The target was an HTH araC/xylS-type domain-containing protein from Acidobacteriota.

Target sequence: MNKADSRDTADRLSAIVANSLDTQAKTQDLARQAYQSRTQFHRLFRIVVEETPGAMRRRLLLERAAYQLAHTGMSVTDVALDANYGSLEAFTRGFRKAFRISPSLYRRMRDPHFH

Starting binder sequence: MKFLEVDRKGKRVFVTIGKNSPYSKGYPTYYVGVGGRILFLSRDKEKVLEKAMEILEKYAPDIPREKLEKKLEEIFEEINA

Predicted structure:
Amino acid sequence: MNKADSRDTADRLSAIVANSLDTQAKTQDLARQAYQSRTQFHRLFRIVVEETPGAMRRRLLLERAAYQLAHTGMSVTDVALDANYGSLEAFTRGFRKAFRISPSLYRRMRDPHFH
Amino acid sequence: MKFLEVDRKGKRVFVTIGKNSPYSKGYPTYYVGVGGRILFLSRDKEKVLEKAMEILEKYAPDIPREKLEKKLEEIFEEINA
Repeated sequence: MNKADSRDTADRLSAIVANSLDTQAKTQDLARQAYQSRTQFHRLFRIVVEETPGAMRRRLLLERAAYQLAHTGMSVTDVALDANYGSLEAFTRGFRKAFRISPSLYRRMRDPHFH
Repeated sequence: MKFLEVDRKGKRVFVTIGKNSPYSKGYPTYYVGVGGRILFLSRDKEKVLEKAMEILEKYAPDIPREKLEKKLEEIFEEINA
């Protein structure tokens, strides 16, 4: 597989993950969409996308959480649940790791007065 | 992440454009979406720009293409800064 085909494959596999954010999709469900076994999907995904499907899904859910904090009225608790976290504490840790500030501070700093 | 607000039939729609967090282990990946929904992502910036343009023309057909292109270039420069 040449580099251009590998990039096209990575984009297709990544889209499967991105389209699954509204569900509690499991690796098996994602693999089925790619016509792969669970093990083959995970391996191919790591080779061409260079992260695991689960890692990408977690990252994209946190990006969506940042949108929700900045532009919707969802409570931080509801944002955490929508991002598939089992507690606000777990969400806060994950969000801070990704964005270096707390969800509450992120919401305040996305005020138009803080360009 | 940057948001481009457009009005469609009296409703505000946010087109989301961003790049993955620098703290992830993957290569930089660009994405575009509507509201909180990611609709397309790629490591190829030009593919995401093209998809973003398609989305913006769908949600803001009243805005001239040239104006949308200039705004997208500004957003991508900010994301890469």

All structures and shifts in binding were computed, and none was checked by measurement.

## Mutant 1: G36Q and R37Y

In silico, the binder changes G36Q and R37Y left affinity about the same. Loop residue G36 had only grazed target R64 and Y67, whereas Q36 packed against both and hydrogen-bonded to target Q68. Position 37, on strand 4, merely brushed target D22 with either side chain. The added contacts brought no net benefit, and the starting design remained the current lead.

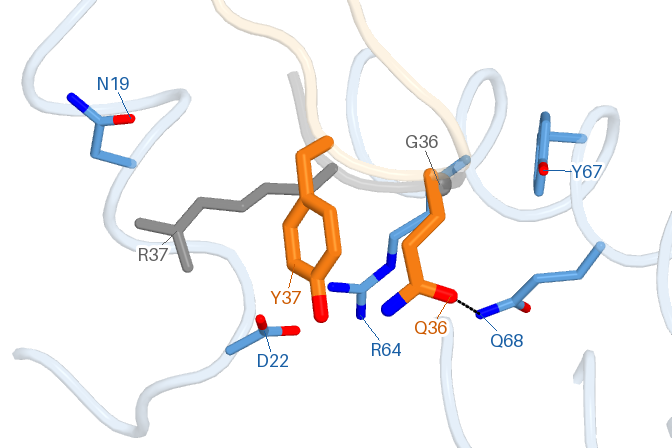
G36Q and R37Y near target D22, R64, Y67 and Q68, with old side chains in gray, new ones in orange and target residues in blue. The close-ups each come from a single predicted structure, whose polar contacts are dashed; a bond that most other predictions lack is treated as absent in the text.

## Mutant 2: G36Q and S42H

Introducing G36Q and S42H was predicted to lower binding. S42, on strand 4, had hydrogen-bonded to target D11, and the mutant could not be placed reliably on the target. Since G36Q had been tolerated in the previous pair, suspicion fell on the histidine, which may have been too bulky to replace the small hydroxyl. Neither change was kept.

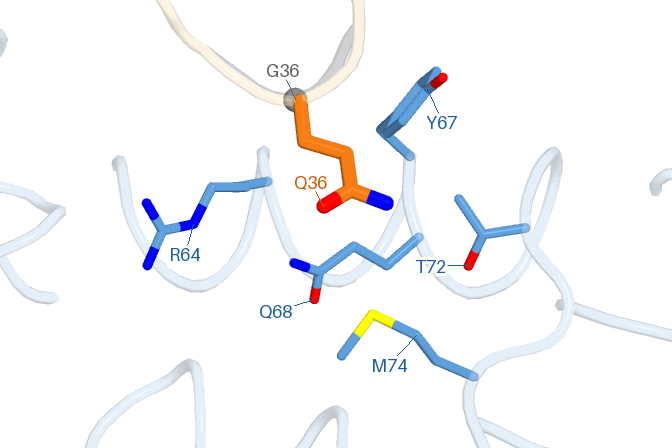
G36Q, overlaid on the current lead's pose, near target R64, Y67 and Q68.

## Mutant 3: G33S

The computed verdict on G33S was improved binding. Neither glycine nor serine at this strand 3 position made steady contact with the target, so the contacts did not explain the gain. Serine may have steadied the strand by restricting its backbone. This mutant became the current lead.

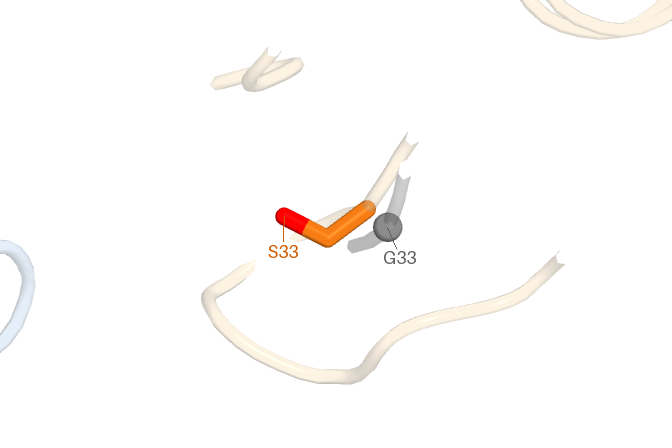
G33S, with no target residue close enough to be drawn.

## Mutant 4: T29D and R43L

The binder bearing T29D and R43L was predicted to engage the target far less tightly than the current lead, and was dropped. Of these two loop residues, T29 had lightly touched target M56, while R43 had packed against target A10 and hydrogen-bonded to the target backbone at V48 and V49. No dependable bound structure emerged. Leucine's lack of side-chain donors or a new charge beside methionine could each have been responsible.

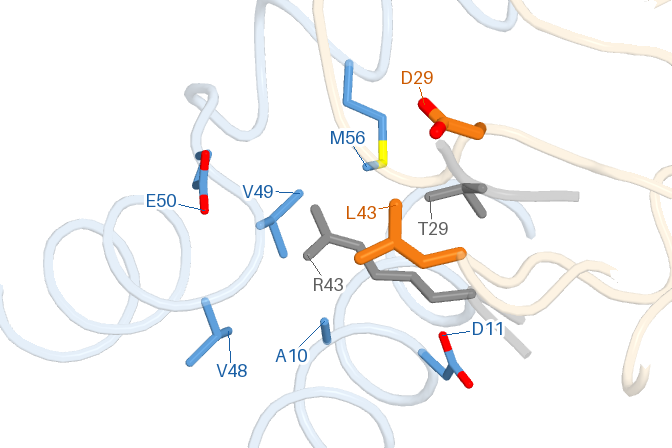
R43L and T29D with target A10, D11, V48, V49, E50 and M56.

## Mutant 5: M1T and S42H

In silico, M1T with S42H lowered affinity sharply, and the pair was discarded. The binder's N-terminal M1 had rested against target E63, and S42 had bonded to target D11, but the mutant's placement was uncertain. This second setback involving S42H strengthened the case for serine, although M1T may have added to the loss.

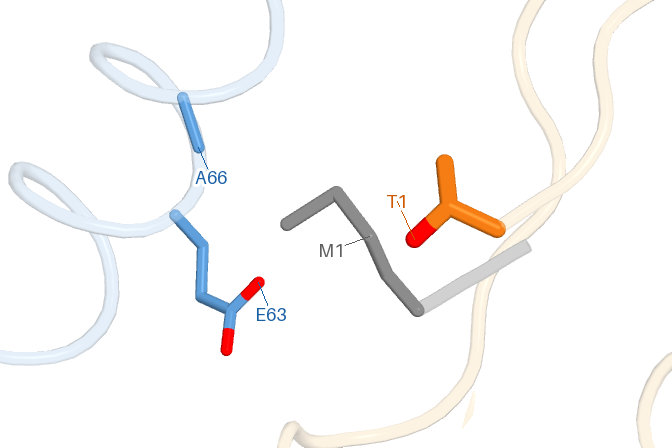
M1T beside target E63 and A66.

## Mutant 6: L41E and E78K

Introducing L41E and E78K was expected to lower binding greatly. L41, on strand 4, had packed against target helix residues S14, A15 and A18, while E78, on helix 2, had no lasting target contact. Forcing a carboxylate against that small, largely nonpolar patch seemed the likelier cause, though the changes were not separated and no reliable complex was obtained. The current lead stood.

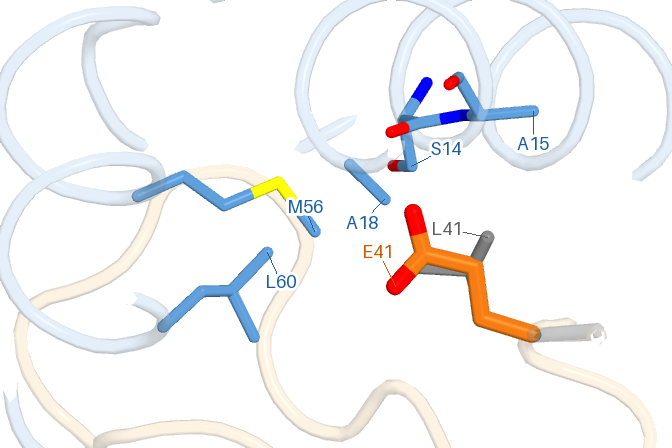
L41E, overlaid on the current lead's pose, among target S14, A15, A18, M56 and L60.

## Mutant 7: K19P and Y27H

The predicted verdict on K19P with Y27H was greatly improved binding, and both loop changes were carried forward. Position 19 skimmed target E63 before and after, and H27 gave up the tyrosine's faint contact with target E50.

The larger differences lay elsewhere. Binder N20 and S21 gained backbone hydrogen bonds to target E63, and S21 settled against target F99. Meanwhile, binder M1, F3 and N20 lost packing against target E63, Y67 and R59, respectively. Proline may have held the loop in a shape suited to E63, but its effect could not be separated from that of Y27H.

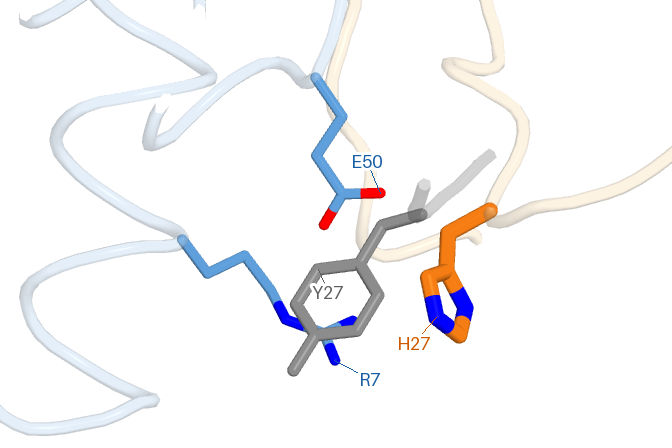
Y27H with target R7 and E50.

## Mutant 8: L4I and R8Y

The binder bearing L4I and R8Y, both on strand 1, was modelled as engaging the target more tightly than the current lead, and replaced it. Unlike the leucine, I4 packed against target F114, and binder I38 gained contact with target A18. Position 8 had no steady target contact in either form. The new packing may have helped, as may the preference of isoleucine and tyrosine for strands.

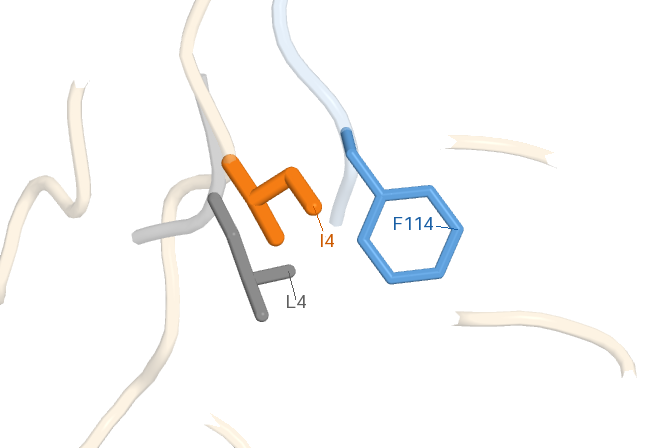
L4I beside target F114.

## Mutant 9: Y31K

In silico, Y31K caused a large drop in affinity and was rejected. Y31, on strand 3, had both packed against and hydrogen-bonded to target E63. Lysine could in principle pair with that glutamate, yet the mutant had no convincing bound arrangement. An opposite charge was apparently no substitute for the ring and its hydroxyl.

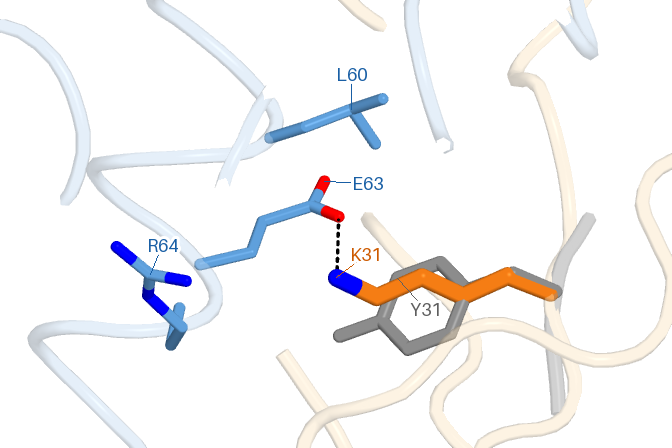
Y31K near target L60, E63 and R64.

## Mutant 10: L41Y and L68Y

Introducing L41Y and L68Y was predicted to weaken binding severely, so both leucines stayed. L41 had fitted against target S14, A15 and A18, and L68, on helix 2, against target F114. The new contacts could not be established. Either site may have lacked room for a larger, more polar ring.

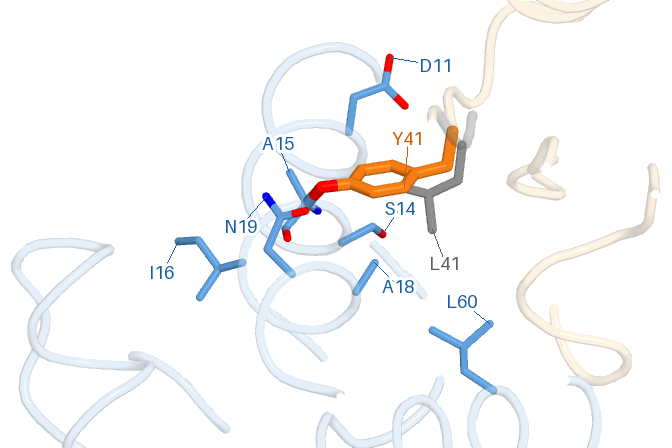
L41Y among target D11, S14, A15, A18 and L60.

## Mutant 11: E5R

The computed verdict on E5R was greatly reduced binding. E5, on strand 1, had packed against and hydrogen-bonded to target H113. The mutant's position on the target was unresolved, but exchanging an acceptor for a longer, positive donor plausibly broke that pairing. E5 was retained.

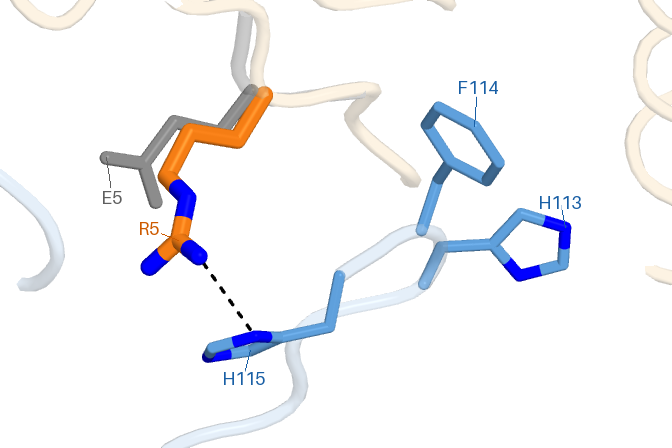
E5R near target H113, F114 and H115.

## Mutant 12: Y31N

The binder bearing Y31N was predicted to hold the target far less tightly than the current lead, and was set aside. N31 still hydrogen-bonded to target E63 but no longer packed against it, and binder L41 lost its packing against target A15. Together with Y31K, this suggested that a polar partner for E63 was insufficient without the ring's packing.

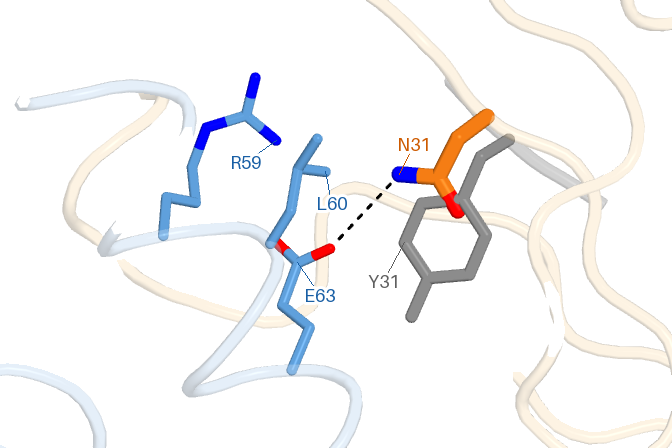
Y31N with target R59, L60 and E63.

## Mutant 13: R37Y and R43F

In silico, R37Y with R43F lowered affinity steeply, and neither was adopted. Position 37 again only grazed target D22. F43 kept the backbone hydrogen bond to target D11 and packed against target A10 and V49, but lost arginine's salt bridge to target E50 and its bond to the backbone of target V48. Binder L41 also came away from target A15 and A18. Because R37Y had been tolerated earlier, losing R43 was the more probable cause.

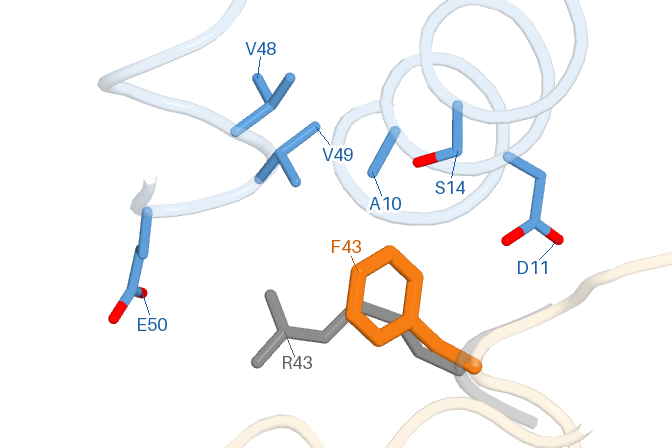
R43F among target A10, D11, V48, V49 and E50.

## Mutant 14: P19H

Introducing P19H was expected to cut binding substantially, and proline stayed. P19 had made only glancing contact with target E63, and the mutant yielded no trustworthy complex, so direct contacts did not account for the loss. The result was consistent with a role for proline in shaping the loop.

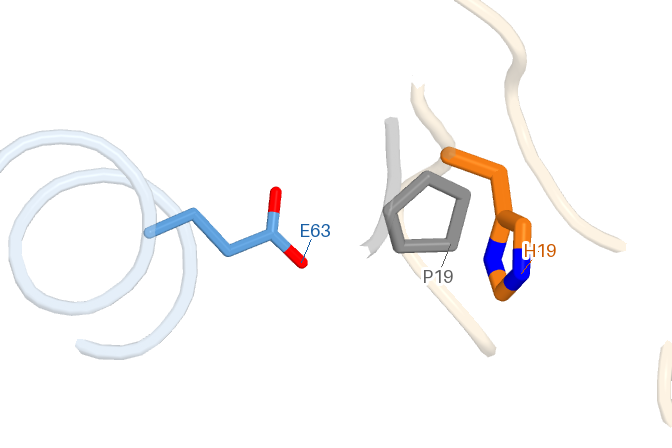
P19H beside target E63.

## Mutant 15: L41V

The predicted verdict on L41V was much weaker binding, and it was not kept. V41 still packed against target A18 and picked up target M56, but lost target S14 and A15. Binder R43 also lost its bond to the backbone of target V48. Along with the glutamate and tyrosine mutants, this suggested that the site needed leucine's reach and shape as well as its hydrophobicity.

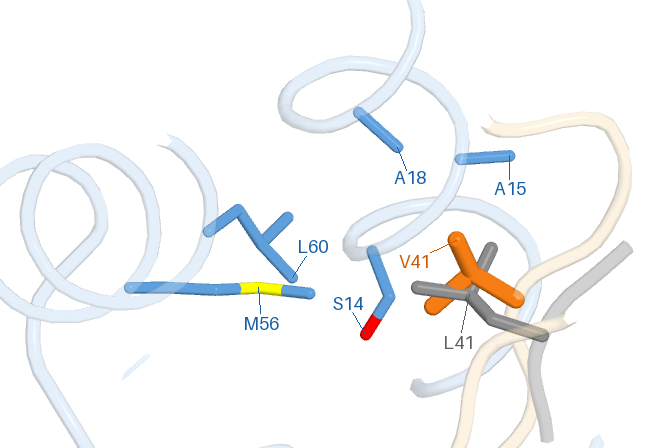
L41V with target S14, A15, A18, M56 and L60.

## Mutant 16: K47E

The binder bearing K47E was computed to engage the target far less tightly than the current lead. K47, on helix 1, had formed salt bridges with target D8 and D11. E47 instead put a negative charge near D11, and binder I38 lost its packing against target A18. Turning attraction into repulsion most likely explained the loss, and lysine was retained.

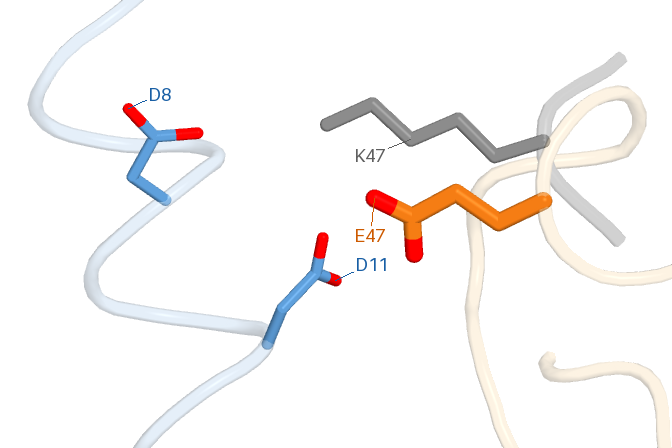
K47E near target D8 and D11.

## Mutant 17: K2A

In silico, K2A raised affinity, and it was kept. K2, in the N-terminal loop, had just brushed target D111, whereas A2 had no steady target contact. Elsewhere, binder S24 gained a hydrogen bond to target R59, while binder R43 lost its bond to the backbone of target V48. This trade did not clearly explain the gain, which may have been indirect.

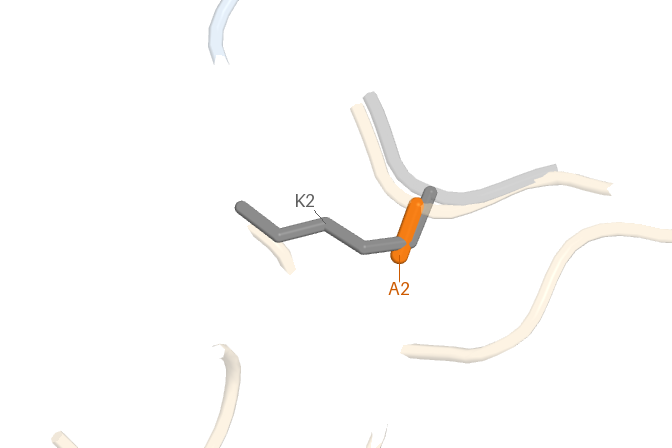
K2A, with no target residue near enough to be shown.

## The final design and what the predictions favored

The best design was mutant 17, which carried K2A, L4I, R8Y, K19P, Y27H and G33S and was predicted to bind far better than the start, with a confidently modelled interface.

Final binder sequence: MAFIEVDYKGKRVFVTIGPNSPYSKGHPTYYVSVGGRILFLSRDKEKVLEKAMEILEKYAPDIPREKLEKKLEEIFEEINA

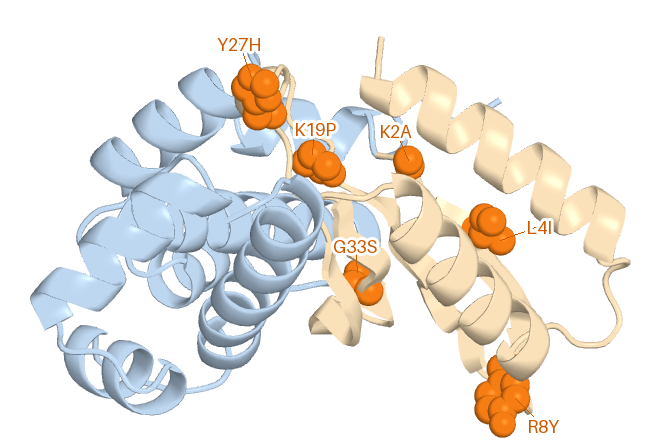
The whole final complex, with the target in pale blue, the binder in pale orange and side chains that differ from the start as orange spheres.

The predictions favored positive or hydrogen-bonding partners for the target's acidic residues: binder K47 for D8 and D11, binder R43 for E50 and the nearby backbone, and probably a small hydroxyl at binder position 42 for D11. Next to these, leucine at binder position 41 suited target S14, A15 and A18, while binder I38 covered target A18 and L60.

Target E63 was best served by the ring and hydroxyl of binder Y31 and the backbone of binder N20 and S21, with proline preceding them. The same binder loop reached target R59 and K97 through R100, and binder M1, F3 and F14 lay over the target's A66, Y67 and H71 patch.

The predictions disfavored reversing the charge of binder E5 or K47, shortening L41, and replacing Y31 or P19. Paired changes also argued against a hydrophobic residue at 43, histidine at 42, and a charged or bulky residue at 41. They favored keeping the main contact side chains intact and adjusting strand and loop positions that had little direct contact with the target.